The target is an RNA 2',3'-cyclic phosphodiesterase from Burkholderiales, with this sequence: MEGVPSTRLFLALWPDPAIRHALRERRDAWDWPRGASPVHTDKLHLTLHFLGEIPSERLPELRRGFQVPFTPFTLSIGVPKLWPHGIAVLEPHEEPPELLDLHAKLSAALLALGLQPEARKYRPHVTLARRANNAAVPAQAPPLVWKIDGYALVESKPGDGGGYTVIQQY

The starting design is a 69-residue helical minibinder: QDEDEFWENFDLFLRLFKLLRRTGSRRQIFEVLEQIFGPEVFRDLLRFFEQYFMFDGDEEEFLEFLDNQ

Computed backbone of the complex, before any changes:
Amino acid sequence: MEGVPSTRLFLALWPDPAIRHALRERRDAWDWPRGASPVHTDKLHLTLHFLGEIPSERLPELRRGFQVPFTPFTLSIGVPKLWPHGIAVLEPHEEPPELLDLHAKLSAALLALGLQPEARKYRPHVTLARRANNAAVPAQAPPLVWKIDGYALVESKPGDGGGYTVIQQY
Amino acid sequence: QDEDEFWENFDLFLRLFKLLRRTGSRRQIFEVLEQIFGPEVFRDLLRFFEQYFMFDGDEEEFLEFLDNQ
């Protein structure tokens, strides 16, 4: 579709290298069924809001608009789950009020920017694999303690040579 | 909203998408799906679909997945 140039965006908690390594270990503890597609280590993250395709000319506006009050917190994450349709995830042991508050403030920022947040209940998680239909869920390991000092606006570029690029850290 | 309701709706969304993809453009398909589910529910379903089935996946692999279902 040749239209206004667009950028694929999402807001996320973006792992530092130590957390990314720990998430990789959790992903690799699964015995993935044939045909599963484990998430590449450099793509592991916890989504706050998926934005989809946004006109690229709006990027400066969005970068400014997503600056919201933030309270650092600690996330205890490590509950493995297989969601319907083969989505294997790692869920928090509990949802810190600070995380839910950040998500809500970003929802308000979306509305102020003329974007619509999702209506369904927010369910924080790290996706570990896709097409993992019927995977055996591994035994729960001790919680991963993830100190959250900020959040990120991330660009997703599809296809060969693509990947995730943090375009704004908050 | 109820997690079971979301998954029931998403299952229907995928089944309908599979049926409709043979008869129209993606834009036309999404217009029909929006009419069926309403704009609010459709937005949630579409974002999940894009995030997990199209946005981060190989489009060729996804199309093969649909053909084999």

The site spans strands and loops of the target. The strands supply aromatic and hydrophobic side chains such as F50, W83 and I87, while the loops offer H85, the stretch from Q116 to R120, and the arginines R123, R130 and R131. The binder meets this surface mainly with helices 1 and 3.

Nothing here is measured: the structures are computed, and each change in binding is a model's estimate of how good the interface is. Every candidate carries mutations on top of the current lead, initially the starting design, and is compared with it.

The first candidate, R43K+D56G, is predicted to weaken binding. On helix 3, lysine still lies against the target's Q116 but lacks the arginine's hydrogen bond to the P117 backbone. In the following loop, glycine gives up the aspartate's hydrogen bond to target Y164. Either loss could be responsible.

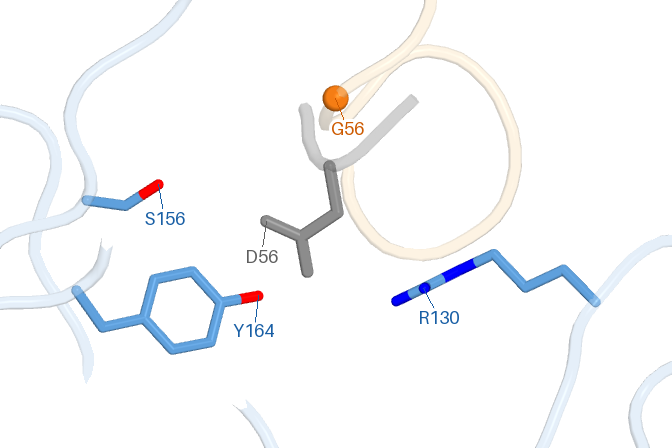
D56G near target R130, S156 and Y164, with the old side chain in gray, the new one in orange and target residues in blue. These views use one predicted model apiece and draw its polar contacts as dashes; a bond that most other predictions lack is treated as absent in the text.

With E3A+R43E+R47F, predicted binding weakens sharply. The model cannot place this variant reliably, so only the old contacts offer clues. E3, on helix 1, had a salt bridge to target R123, and the helix 3 arginines donated hydrogen bonds to the target backbone at P117 and Q116. None of the replacement side chains can do those jobs.

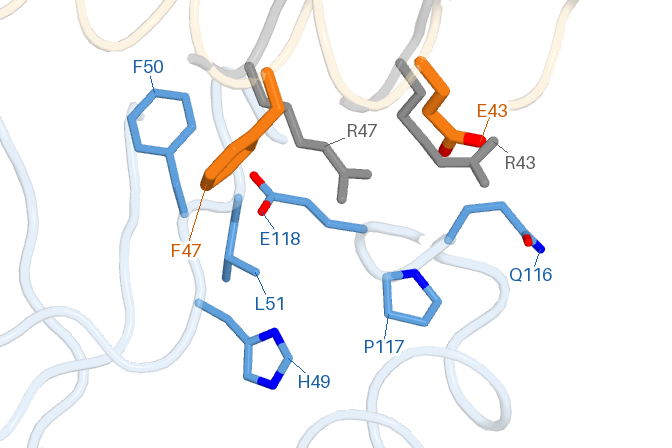
R47F and R43E laid onto the earlier design's pose, near target F50, Q116, P117 and E118.

D11Y+L14Q is expected to weaken binding. Both helix 1 positions face the target's H85. Tyrosine covers the histidine more than aspartate did, while glutamine trades leucine's nonpolar contact for a hydrogen bond, which may not repay the cost of shedding water. The binder's F48 also loses touch with target W83.

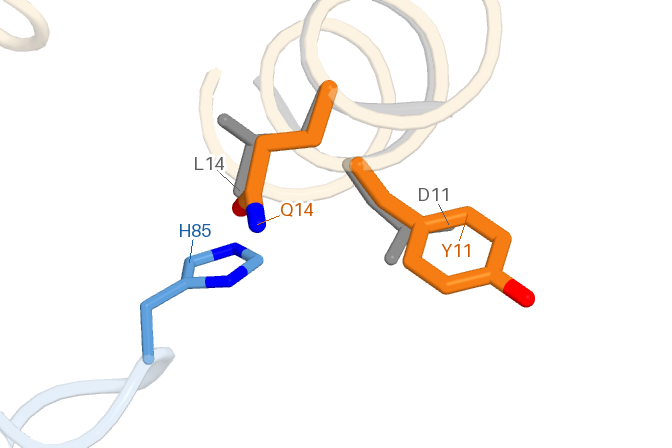
L14Q and D11Y beside target H85.

D2E+F48L leaves predicted binding about the same. Position 2 stays clear of the target with either acid. On helix 3, leucine gives up phenylalanine's contact with target W83 and only grazes I87, so that aromatic pairing seems dispensable here.

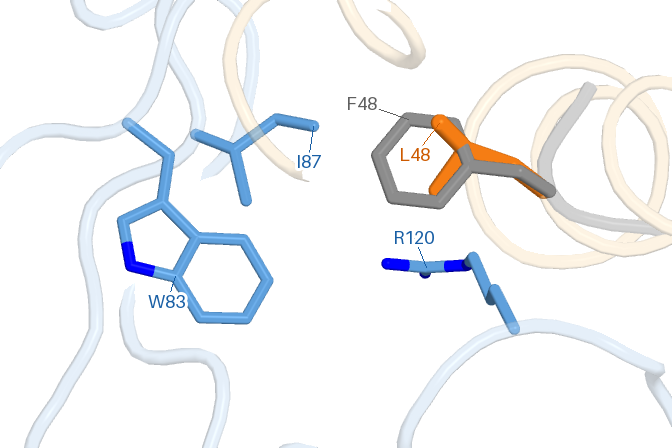
F48L with target W83, I87 and R120.

R47N+F55P is predicted to strengthen binding. Asparagine keeps the arginine's contacts with target F50 and E118, and hydrogen-bonds to E118 instead of the Q116 backbone. In the loop after helix 3, phenylalanine only brushed target R8, whereas proline rests against R130 and may stiffen the loop. Hydrogen bonds also appear from binder D11 to target H85 and from the binder's E50 backbone to target R8. The credit cannot be divided, and both mutations enter the current lead.

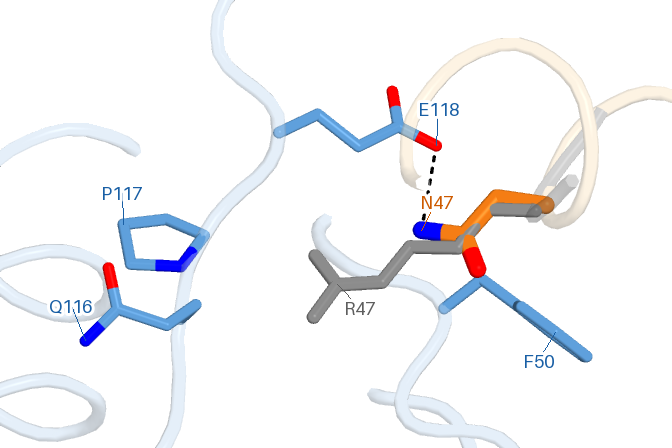
R47N with target F50, Q116, P117 and E118.

For E3L+F10Y, the model predicts weaker binding. Leucine still touches the target's R123 but cannot form glutamate's salt bridge. Tyrosine, also on helix 1, meets target H85 as phenylalanine did, so the missing charge pair is the more visible explanation.

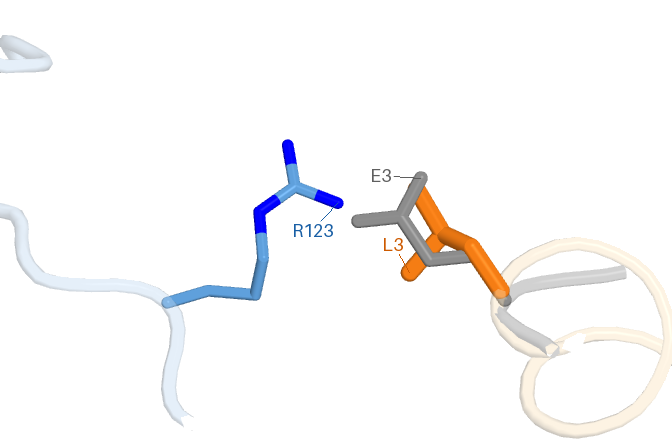
E3L beside target R123.

R27N+D44E+Q51F is predicted to weaken binding greatly. Position 27, on helix 2, is away from the interface. On helix 3, D44 hydrogen-bonded to the backbone of target A119 and R120, and the longer glutamate keeps only the A119 bond, suggesting that reach matters as well as charge. Phenylalanine at 51 adds contacts with the target's R8 and F10, but binder E50 and F48 lose theirs with target F50 and W83, respectively.

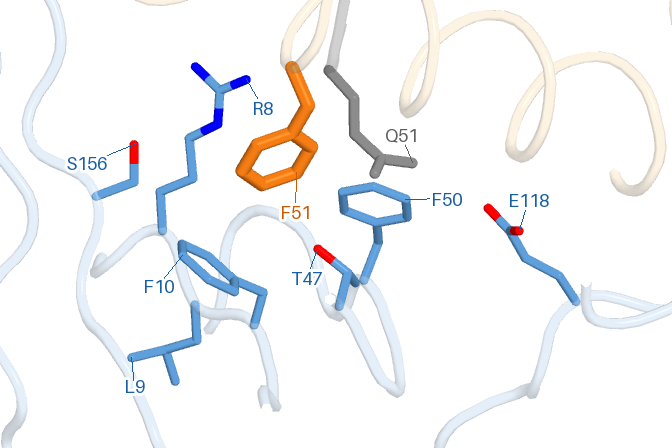
Q51F among target R8, F10, T47 and F50.

D44N+Y52V also brings a large drop in predicted binding. Asparagine removes a negative charge close to target E118, which might seem helpful, but it too loses the R120 backbone bond, and binder N47 stops hydrogen-bonding to E118. Farther along helix 3, valine still touches target I87 but gives up tyrosine's contact with T127 and hydrogen bond to H125. Both mutations could contribute.

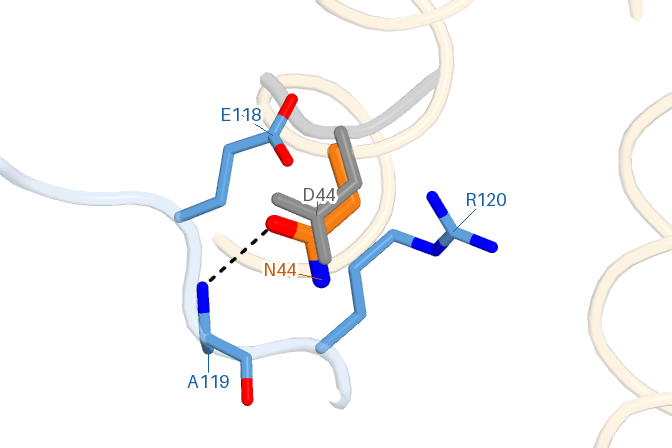
D44N with target E118, A119 and R120.

Y52N+P55Y makes little difference to predicted binding. Asparagine keeps the contact with target I87, lets go of T127 and hydrogen-bonds to R130 rather than H125. Tyrosine at 55 lies against target R8 instead of R130. The trades may roughly cancel, and position 52 does not appear to need a ring. The current lead stays.

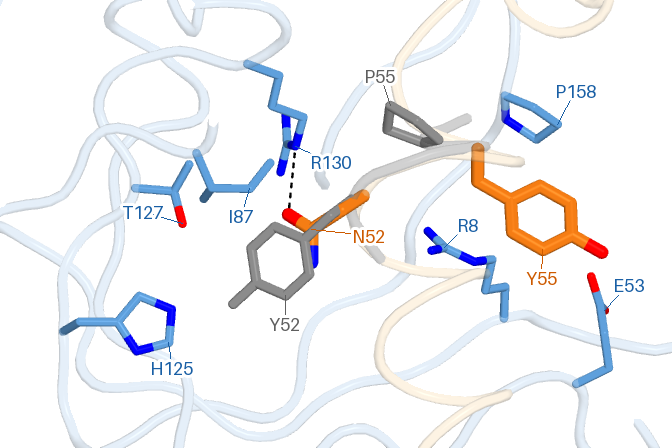
Y52N and P55Y near target R8, I87, H125, T127 and R130.

Y52E+F65Y strengthens binding in the prediction. Glutamate keeps tyrosine's contacts with target I87 and T127, and replaces the H125 bond with a hydrogen bond to T127 and a salt bridge to R130. A long acid plausibly suits a spot that has both nonpolar surface and a positive charge. On helix 4, tyrosine reaches target R131, where phenylalanine made no lasting contact, and binder E50 gains a salt bridge to target R8. Both mutations are carried forward.

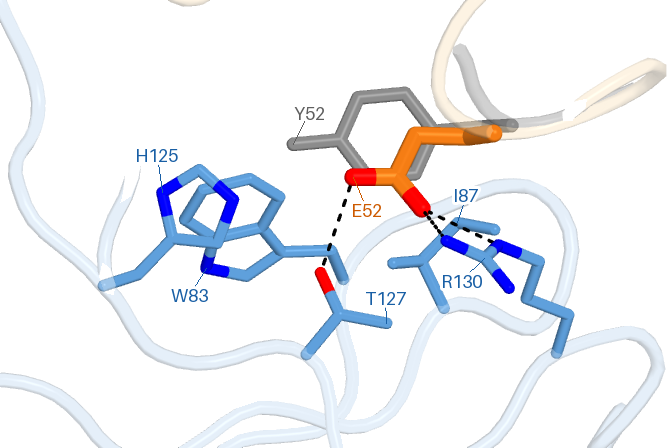
Y52E among target W83, I87, H125, T127 and R130.

Next, F48L+E52D+E61L is predicted to weaken binding. The shorter aspartate hydrogen-bonds to target H125 and T127 but loses the R130 salt bridge. On helix 4, leucine drops glutamate's light contact with target S37 and R131, and binder M54 and P55 lose backbone bonds to target R8 and S156, respectively. F48L again leaves target W83, but it was tolerated earlier, so suspicion falls on the other two.

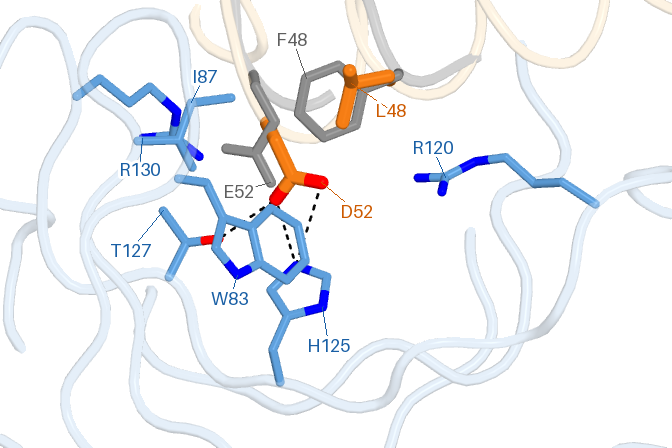
E52D and F48L near target W83, I87, R120, H125, T127 and R130.

Predicted binding falls steeply with F10N+E52W. Tryptophan spreads over target W83, I87, H125 and T127, but sacrifices the R130 salt bridge and T127 hydrogen bond. Asparagine at 10 swaps a nonpolar contact with target H85 for a hydrogen bond, and binder D11 and F48 lose their contacts. Extra bulk seems a poor substitute for the charge pair, though F10N may share the blame.

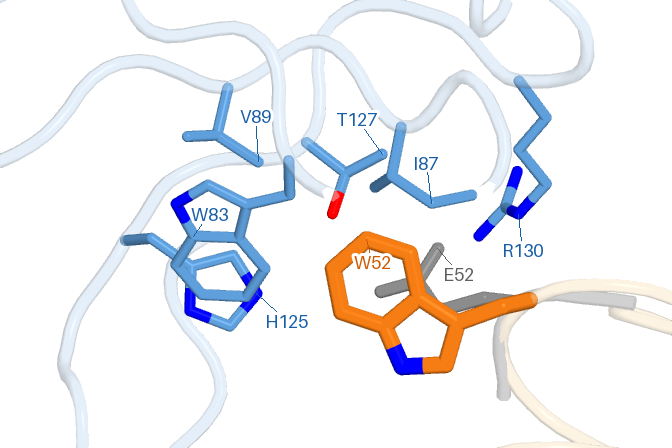
E52W surrounded by target W83, I87, H125, T127 and R130.

W7V+P55W is expected to bind more weakly. On helix 1, W7 spanned target W83, P84 and H85, while the small valine reaches only P84. Tryptophan at 55 meets target R131 in place of R130, and the backbone bonds to R8 and S156 disappear. Binder E52 also loses its snug fit with target I87 and T127, hinting that the disturbance spreads.

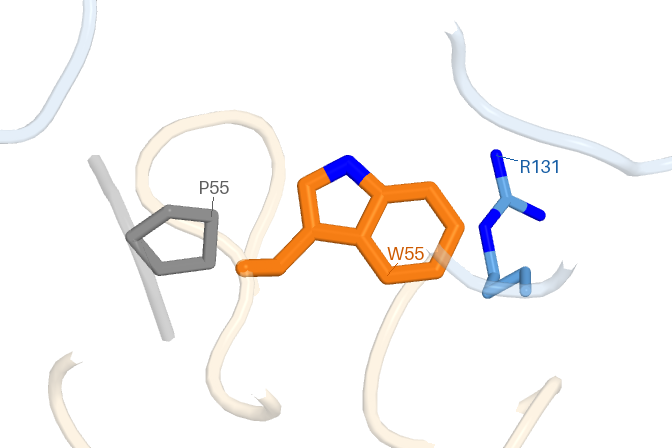
P55W near target R131, with the old binder laid onto the new pose.

N47L+E50W weakens predicted binding as well. Leucine retains the contacts with target F50 and E118 but cannot hydrogen-bond to E118. Tryptophan lies against the target's F50 and G52, losing both the salt bridge and the backbone bond to R8. This part of helix 3 apparently benefits from polar partners, even beside an aromatic ring.

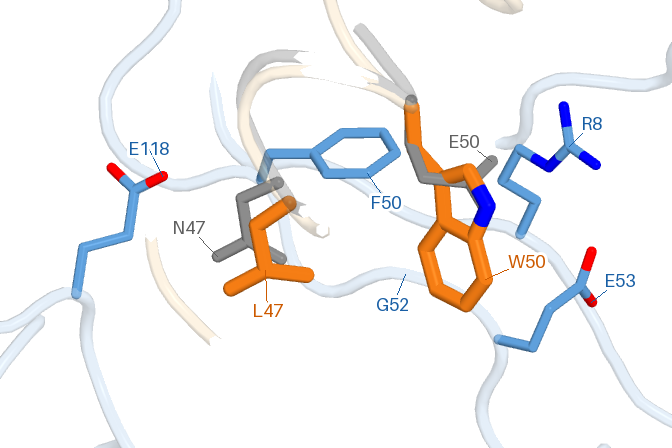
E50W and N47L with target R8, F50, G52 and E118.

F10I+D58T+E64R is predicted to strengthen binding substantially. The new side chains do little to explain why: isoleucine has less contact with target H85 than phenylalanine had, threonine in the loop only skims target P158 and G159, and arginine on helix 4 comes against target R131 despite their like charges. However, binder E61 now sits against target R130 and R131, and binder Y65 hydrogen-bonds to H85, although binder W7 leaves that histidine. Better seating of helix 4 is a plausible cause. All three mutations join the current lead.

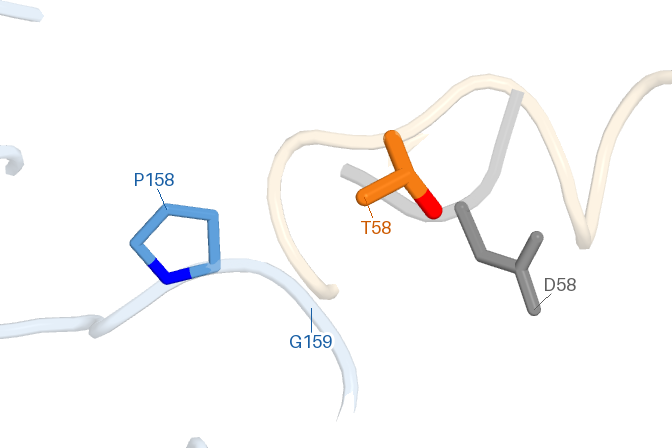
D58T beside target P158 and G159.

R43Q+E61L+Y65V leads to much weaker predicted binding. Glutamine loses the arginine's contact with target Q116. Leucine still touches target R130 and R131 but forfeits the salt bridge to R131, and valine keeps R131 while losing H85 and its hydrogen bond. This fits a role for polar contacts on helix 4, though position 43 may matter too.

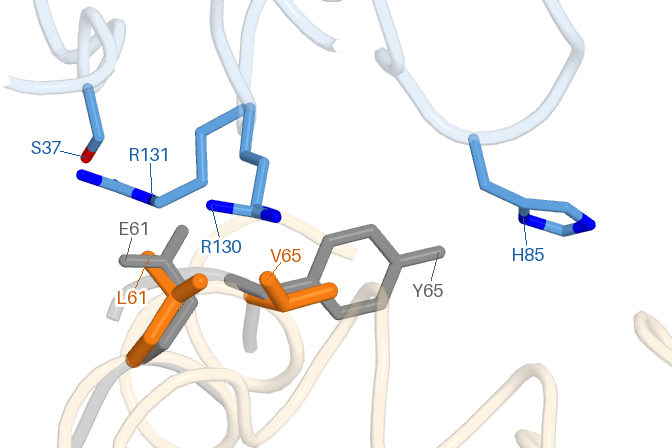
E61L and Y65V with target S37, H85, R130 and R131.

R43S+F48K+R64S is predicted to weaken binding severely. The old side chains touched target Q116, W83 and R131, respectively, and none of the new ones holds a contact. The binder shifts position, its W7 leaving target W83 and its N47 losing the bond to E118. Since leucine was tolerated at 48, lysine's charge may be a problem there, but the three effects cannot be separated.

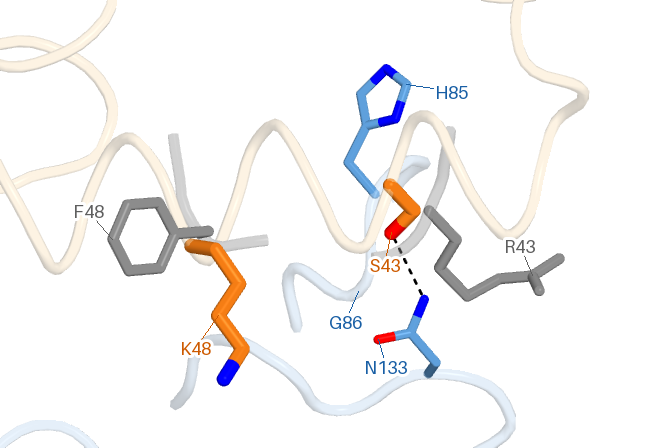
F48K and R43S with target H85, G86 and N133, the old binder laid onto the new pose.

The best design overall is F10I+R47N+Y52E+F55P+D58T+E64R+F65Y. Its interface is modelled with confidence, and it is predicted to bind far more strongly than the starting design: QDEDEFWENIDLFLRLFKLLRRTGSRRQIFEVLEQIFGPEVFRDLLNFFEQEFMPDGTEEEFLRYLDNQ

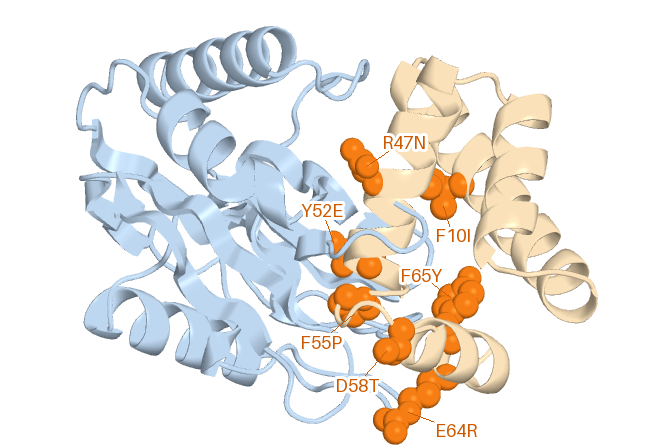
The final complex, with the target in pale blue, the binder in pale orange and side chains that differ from the start as orange spheres.

For this target, the predictions favor acids that meet its arginines: binder E3 with R123, E50 with R8, E52 with R130 and E61 with R131. They also favor well-placed hydrogen bonds, from the short binder D44 to the target backbone at A119 and R120, from binder N47 to target E118, and from binder Y65 to target H85. Around these, the preferred binder has a large aromatic at 7 against target W83 and P84, nonpolar residues at 10, 14 and 48, arginine at 43 beside target Q116, and proline at 55, where the backbone bonds to target R8 and S156. T58 and R64 belong to the favored combination, though their own roles are unclear.

Because every mutation came with others, these preferences are inferences. The predictions argue against trading salt bridges for hydrophobic bulk, lengthening or neutralizing binder D44, shortening binder E52 to aspartate, or putting a charge at 48. Nearby like charges need not be removed on sight: the favored design keeps D44 beside target E118 and R64 beside target R131.